# Tuning a nanobody against an HPt domain-containing protein

The target is an HPt domain-containing protein from the Terrabacteria group: MGKYFDYKVAMSYLGGLDSLFRKVAGSFLEEYTDFDLKVKKALVEEEASAKDYMNSKLYALLHTLKGITLNLGFKQLYDELLPILASLKSGNYEKEKIASVLNTFDASFKELKEFIF

The starting nanobody, numbered sequentially along its chain: QVQLQESGGGLEQPGGSLRLSCATSGVLVSSYNMGWYRQAPGKQRELVATFLAIGKPGYADFVEGRFTISRDNAKNTVYLQMNGLRPEDTAVYYCHAKMAPGRGFEPLEYWGQGTQVTVSS

Predicted complex (target, then binder):
């Protein structure tokens, strides 16, 4: 198993600013505590009612997460999100890959939390 | 093609002000972590300020409080308002853009050609 949080990667995207890193990390740890539930809820709702990706809560949740990942050094999570977002744009729900991303998310969240505290 | 065009440098007195602009084309500034770096003769290039794609600014400790970075998405331009200028702020200031690439590739980075800021002693 590889490391889910990489401080050097985060610094390369944040210009080496530890203070900015801690602001972004703090906000993430507060705002994403229920992310798993939000993704699972959106997946169940949107399987039942096909949606264009522009109106998909699932797509929005995962796309927003992707935009934060490298600022926090979540390289593996970033790499796993790319193909899932592409599939969602094409209307394909890949439930097993989404479940895998949530496992990677949980590991990334835990490693970041341990680094901060 | 991506272009980062800096402007607004010049000669100023200590305590004075300058506003640097980075007019950008070929990419959207809202999709990149934008930044200002500076390099004085004989020194390494160092971060001054960054404005993350997600809308959060950050500053190097040595310049926080005197400089303000901002982003205008409609003009596709990033600014650095520089107040309280000091002789040690004398440097070439470079606009920088960084975004995560596709899977497994190097980050996308772009640099401007720089604009000279000179603060007399």

All structures here are computed, and every effect on binding is a prediction drawn from the modelled interface, not a measurement.

## 1. What do aromatic rings do in CDR3?

The first candidate is R103W/G104H. The nanobody's R103 lies against target residues D79, L82 and P83, while G104 has no steady partner. The pair is predicted to diminish binding. W103 keeps L82 and P83 but loses D79, and H104 finds nothing to hold. The contacts don't reveal which mutation is responsible.

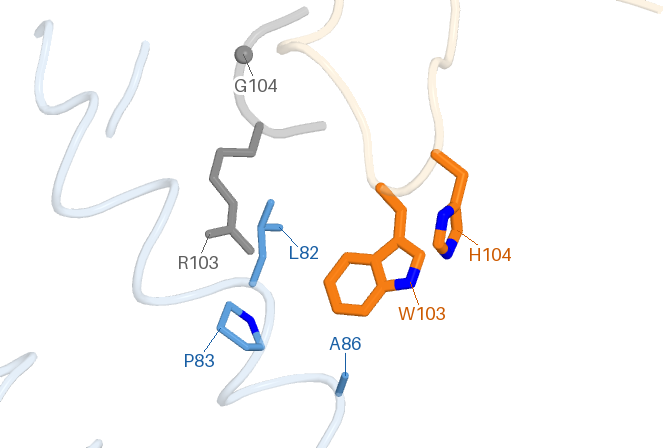
R103W/G104H near target L82, P83 and A86, with the old binder overlaid on the new pose (old side chains gray, new orange, target residues blue). Only one of the repeated predictions is pictured each time, with dashes for its possible hydrogen bonds; some don't hold up in repeat predictions, and the text doesn't count them.

## 2. How do larger residues fare at 99 and 100?

M99Y/A100L changes two CDR3 neighbors: M99 grazes target Y13, and A100 nestles against Y13, L70 and Y78. The modelled interaction gets weaker. Y99 remains marginal, and L100 trades packing against Y78 for a backbone hydrogen bond to it. A branched side chain may suit this spot poorly.

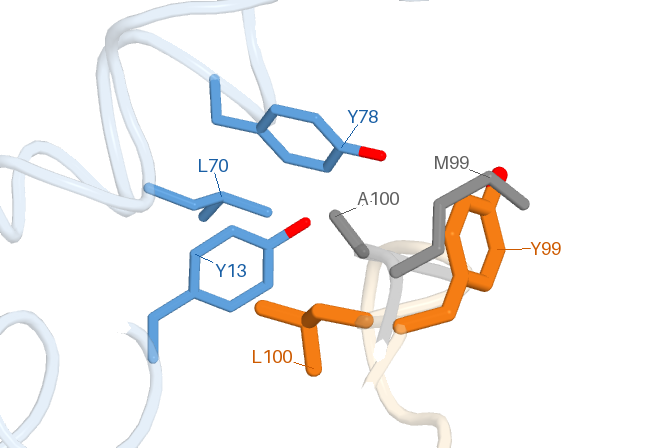
M99Y/A100L beside target Y13, L70 and Y78.

## 3. Can other polar residues serve at 33 and 98?

In CDR1, N33 hydrogen-bonds to target N71 and the backbone of Y13. In CDR3, K98 bonds to the target's S12 backbone and leans on Y13. Replacing both, as N33R/K98H, brings a large predicted loss.

R33 keeps N71 and reaches G67 and L70, but both original backbone bonds vanish, and the nanobody's L52 slips from target L14 to V24. These bonds probably depend on side-chain length as well as polarity.

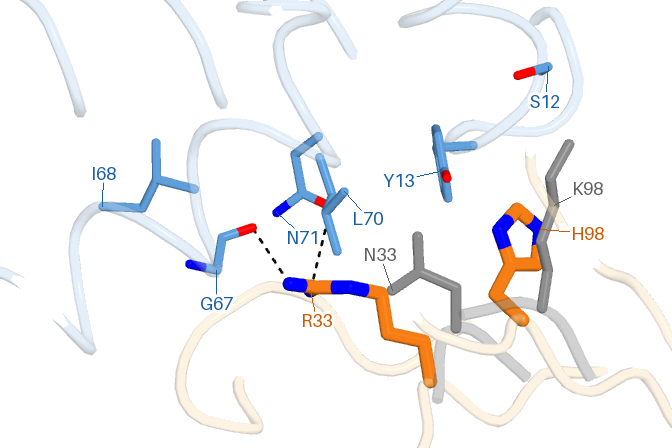
N33R/K98H among target S12, Y13, G67, I68, L70 and N71.

## 4. Does the shape of a hydrophobic side chain matter?

I54L/A100I alters CDR2's I54, which touches target V24, and A100, which meets Y13, L70 and Y78. This candidate comes out far behind in the prediction. L54 moves to G67 and I68, while I100 retains only L70. Both sites stay hydrophobic, so shape is the likely problem.

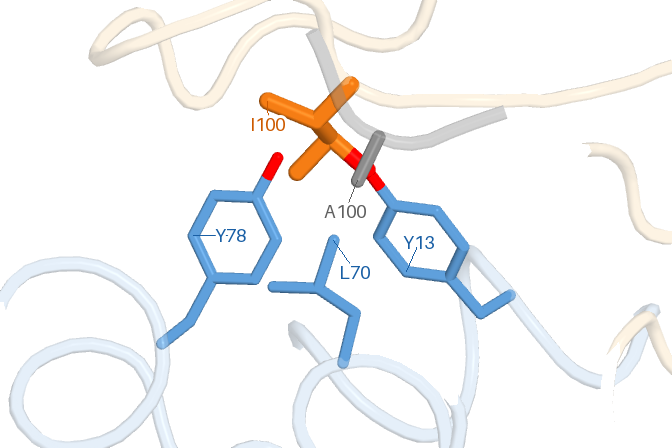
A100I beside target Y13, L70 and Y78.

## 5. What if CDR2 becomes more polar?

L52T/Y59R replaces L52, which rests on target L14 and L20, and Y59, which skims L17 and S19. Predicted binding falls sharply, and the nanobody can no longer be placed reliably. Threonine is shorter and more polar than leucine, so it may cover the target's leucines badly, though R59 could contribute too.

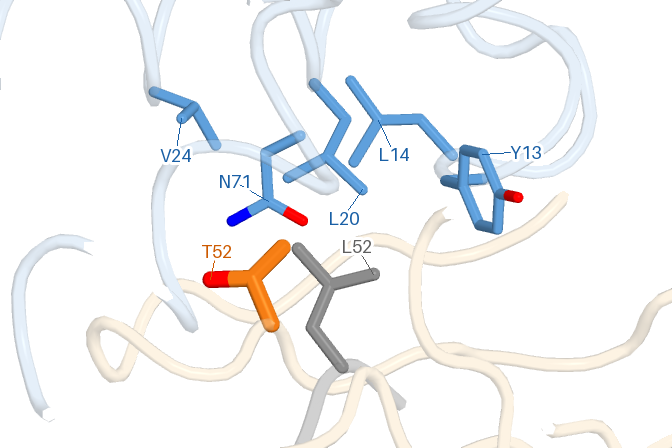
L52T with target Y13, L14, L20, V24 and N71.

## 6. How does a more hydrophobic CDR3 behave?

K98V/A100L swaps out K98, the partner of target S12 and Y13, and A100, which touches Y13, L70 and Y78. The result is a large predicted loss. V98 still meets Y13, but its side chain cannot hydrogen-bond to S12. L100 misses Y78, and neighboring P101 loses its backbone bond to that tyrosine, suggesting the loop has been nudged out of place.

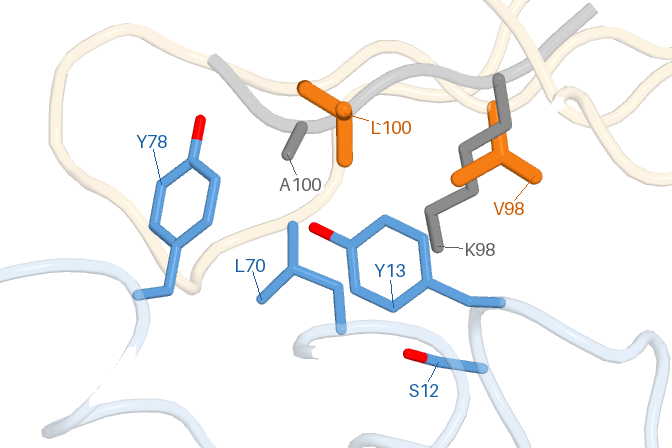
K98V/A100L near target S12, Y13, L70 and Y78.

## 7. What happens when CDR3 is trimmed?

M99G/R103A shortens M99, at the fringe of target Y13, and R103, which spans D79, L82 and P83. This is predicted to boost binding, and the candidate becomes the template, the design that further mutations build on.

A103 has no steady contact and the nanobody's A100 lets go of L70, but P101 now lies against target Y78. Smaller side chains may let the loop settle more comfortably, although neither mutation can be credited alone.

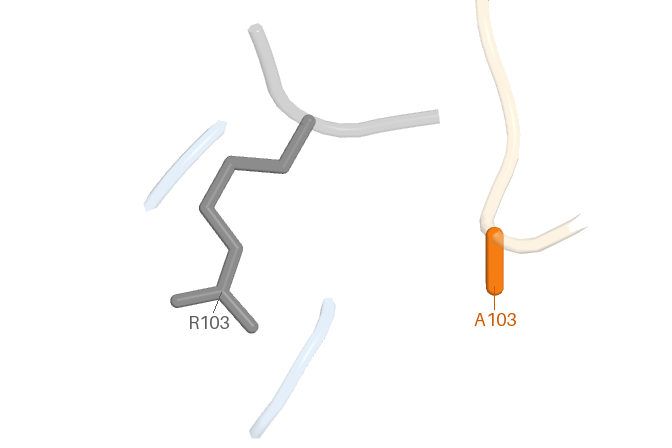
R103A, with the old binder overlaid on the new pose and no target residue close enough to draw.

## 8. How do I54 and K98 respond to bigger relatives?

I54Y/K98R enlarges I54, beside target V24, and K98, beside S12 and Y13. The modelled interaction gets much weaker. R98 keeps Y13 and hydrogen-bonds to S12, whereas Y54 leaves V24 for G67. With the positive charge preserved, the poor fit of a ring at 54 is a plausible cause, but it isn't isolated.

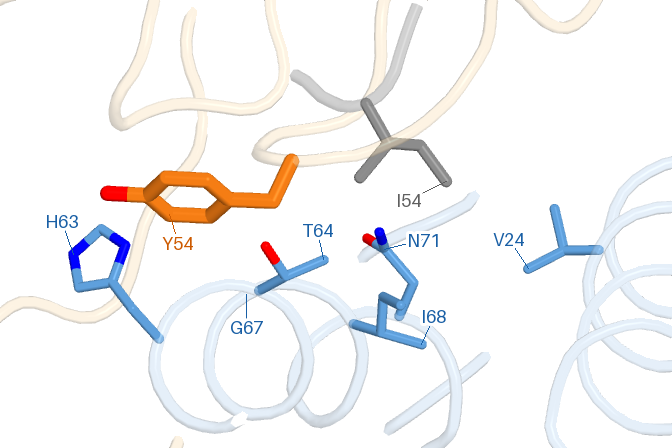
I54Y among target V24, H63, T64, G67, I68 and N71.

## 9. What about the far end of CDR2?

G58I/Y59N changes two light contacts: G58 brushes target L17 and L20, and Y59 brushes L17. The candidate lands far behind in the prediction, with no dependable binding pose. Glycine may be needed at 58 for its small size or its backbone freedom.

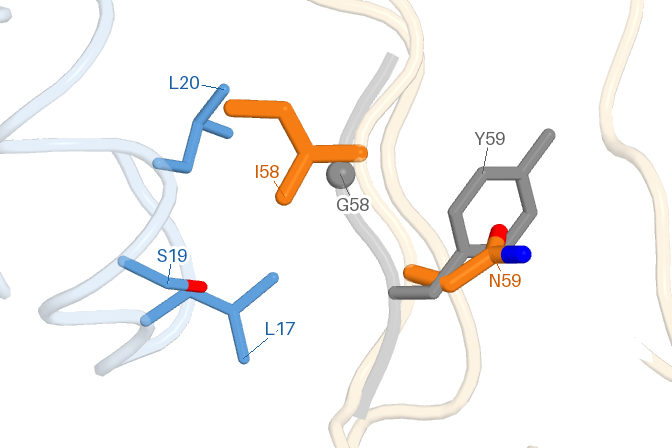
G58I/Y59N overlaid on the earlier design's pose, near target L17, S19 and L20.

## 10. Do methionine and tryptophan suit CDR3?

K98M/A100W replaces K98, against target S12 and Y13, and A100, now against Y78 alone. It is predicted to diminish binding. W100 keeps Y78 and reaches L70, as does the nanobody's P101, but M98 holds only Y13. The added hydrophobic contact apparently fails to make up for what the pair disturbs.

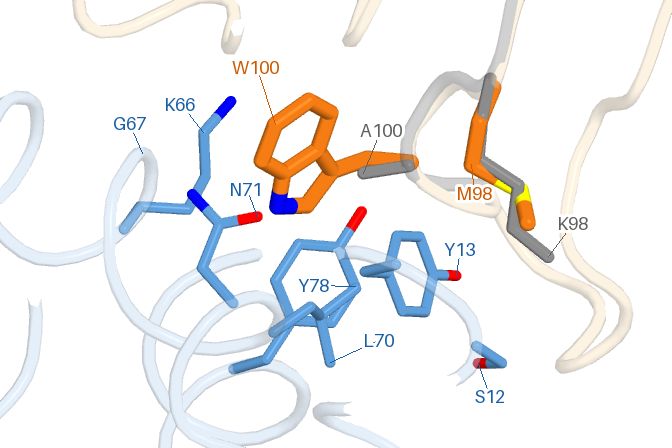
K98M/A100W with target S12, Y13, K66, G67, L70, N71 and Y78.

## 11. What if one loop gains a ring and another sheds one?

K56F/F105G changes CDR2's K56, which only skirts target L20, V24 and S27, and CDR3's F105, which has no steady partner. The modelled interaction gets stronger, and this becomes the template.

F56 lies against target K23, V24 and S27, and the backbone of neighboring P57 hydrogen-bonds to K23. G105 touches nothing consistently. The ring probably covers this stretch of helix better than lysine and removes a like charge near K23, though G105 may also help.

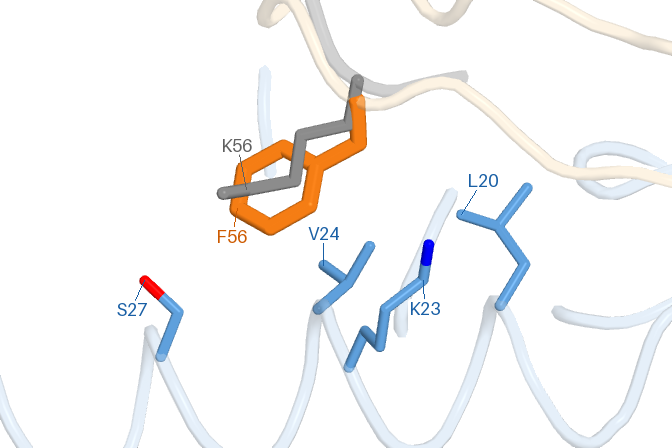
K56F beside target L20, K23, V24 and S27.

## 12. How do positions 57 and 59 respond?

P57Y/Y59V replaces P57, with its backbone bond to target K23, and Y59, at the edge of L17. The candidate comes out ahead in the prediction and takes over as the template. Y57 loses that bond and only brushes L20 and K23, while V59 stays marginal at L17. The contacts don't explain this predicted gain.

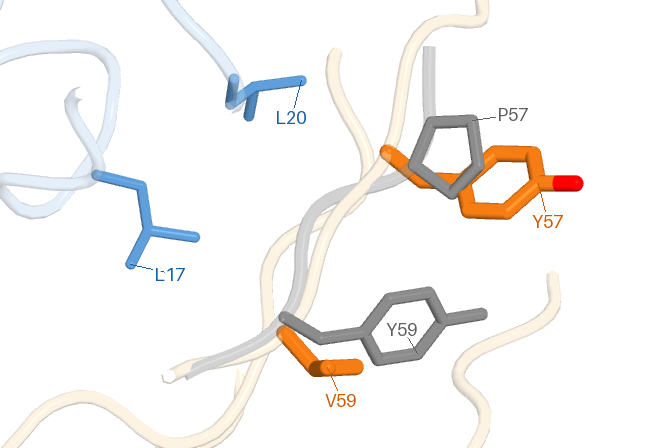
P57Y/Y59V near target L17 and L20.

## 13. Can position 52 carry a charge?

L52K/A103I puts lysine where L52 covers target L14 and L20, and enlarges A103, which just grazes L82. A large predicted loss follows, and no trustworthy pose emerges. Burying a charge against leucines is generally costly, making K52 the likelier culprit.

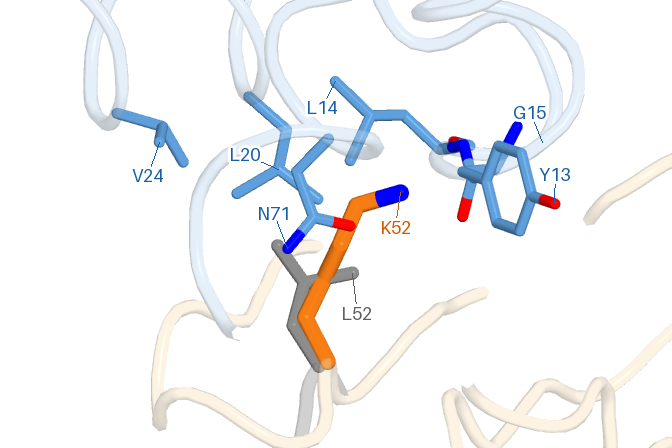
L52K overlaid on the earlier design's pose, with target Y13, L14, G15, L20, V24 and N71.

## 14. What does serine do in CDR2?

I54S/G58S replaces I54, which in this template rests on target G67, and G58, lightly touching L17 and L20. Predicted binding drops steeply. S58 meets L20, but S54 has no lasting contact. Serine is probably too small to fill isoleucine's place, and losing glycine may add strain.

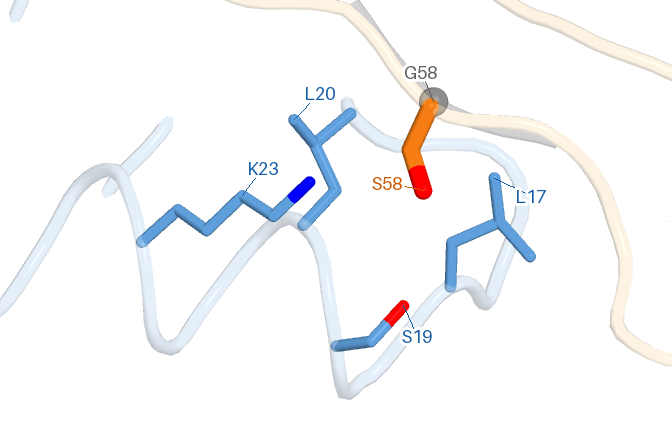
G58S near target L17, S19, L20 and K23.

## 15. How do leucine and tyrosine fare in CDR3?

K98L/A100Y changes K98, which touches target S12 and Y13 and bonds to the S12 backbone, and A100, against Y78. Predicted binding is essentially unchanged, so the template stays.

L98 keeps only Y13. Y100 nestles among target Y13, G67, L70, N71 and Y78, hydrogen-bonding to N71 and to the backbones of G67, L70 and N71. These additions may offset the lost S12 bond, but tyrosine is not tested alone.

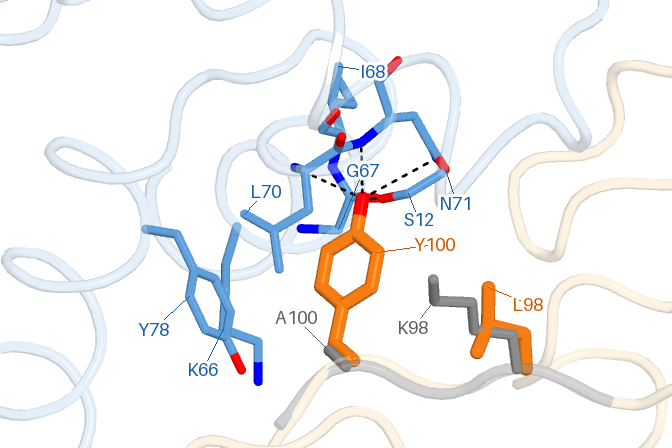
K98L/A100Y among target S12, K66, G67, I68, L70, N71 and Y78.

## 16. Are CDR2's hydrophobic residues interchangeable?

L52F/I54L alters L52, over target L14 and L20, and I54, against G67. The candidate falls far behind in the prediction, and its placement becomes uncertain. Both replacements are hydrophobic, which suggests that these sites also select for size and branching.

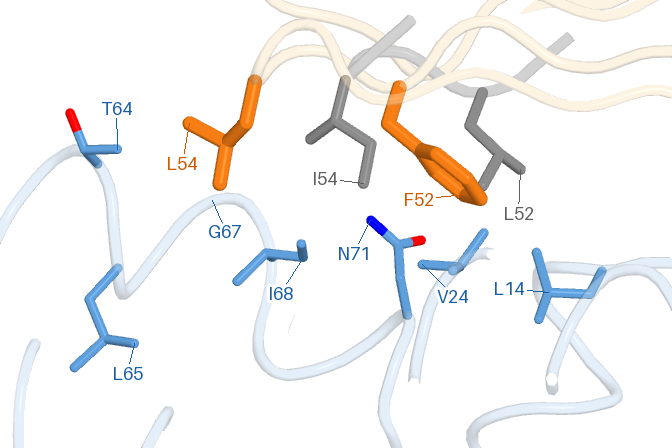
L52F/I54L with target L14, V24, T64, L65, G67, I68 and N71.

## 17. What if 54 grows while 101 shrinks?

I54F/P101A replaces I54, at target G67, and P101, which lies on Y78 and bonds to it through the backbone. The modelled interaction weakens greatly. F54 shifts to V24 and N71, while A101 loses the bond and merely skims Y13 and Y78. Proline's rigidity may hold CDR3 in position, though F54 could be just as costly.

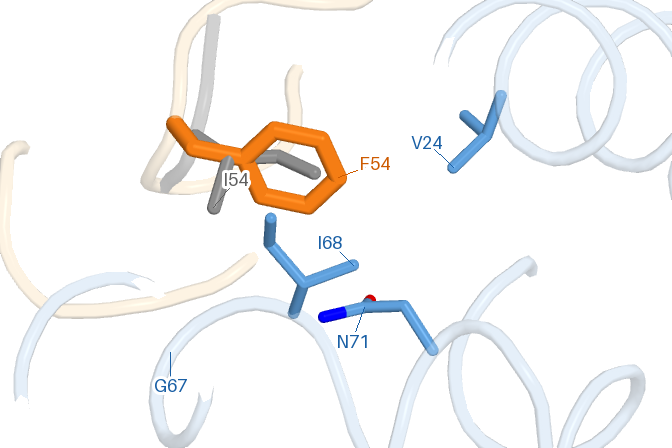
I54F beside target V24, G67, I68 and N71.

## 18. How does phenylalanine behave at 33 and 57?

N33F/Y57F changes N33, hydrogen-bonded to target N71 and the Y13 backbone, and Y57, loosely near L20 and K23. The pair is predicted to diminish binding severely.

F33 touches Y13 and L70 but cannot make asparagine's bonds, and F57 has no steady partner. The pose shifts, pulling the nanobody's L52 off target L14 and L20, and F56 off K23. N33 probably helps align the whole interface.

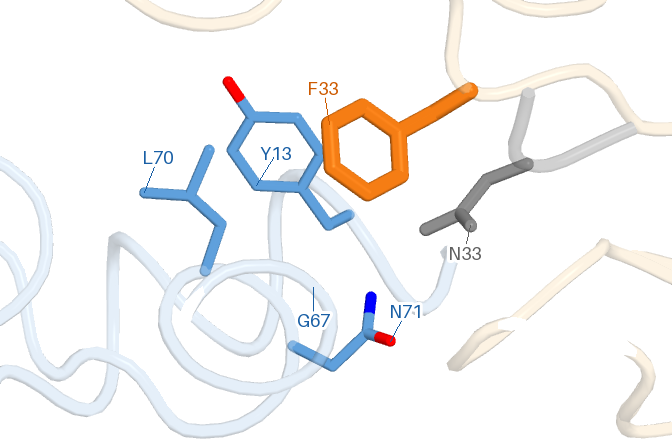
N33F among target Y13, G67, L70 and N71.

## What does this target want from a binder?

The best design is candidate 12, carrying K56F/P57Y/Y59V/M99G/R103A/F105G. It has a confidently modelled interface and a large predicted gain over the start.

Its sequence is: QVQLQESGGGLEQPGGSLRLSCATSGVLVSSYNMGWYRQAPGKQRELVATFLAIGFYGVADFVEGRFTISRDNAKNTVYLQMNGLRPEDTAVYYCHAKGAPGAGGEPLEYWGQGTQVTVSS

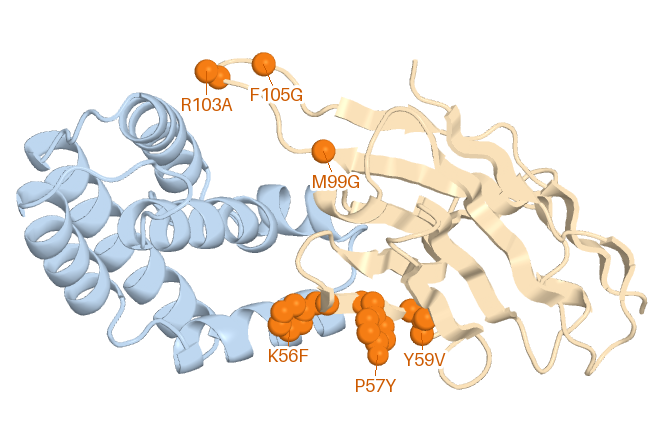
The final complex, with the target pale blue, the nanobody pale orange and side chains that differ from the start as orange spheres.

Mutations always come in pairs here, so single-position preferences are inferences. The predictions favor a short polar N33, bonding to target N71 and the Y13 backbone, and a long K98 reaching S12 and Y13. They also favor closely fitted hydrophobic residues: L52 over target L14 and L20, I54 at G67, and an aromatic F56 across K23, V24 and S27. Framework L47 covers target G15 and L17, and CDR3's P107 meets Y13, though neither is varied.

In CDR3, the predictions favor A100 and P101 against target Y78, with small residues at 99, 103 and 105. Tyrosine at 100 is a possible alternative, tolerated alongside L98.

They count against replacing N33, L52, I54, G58 or P101, even with similar chemistry where that is tried, and against leucine or isoleucine at 100. Extra contacts alone are a poor guide, since a trimmed loop can come out ahead in the prediction while a bulkier one falls behind.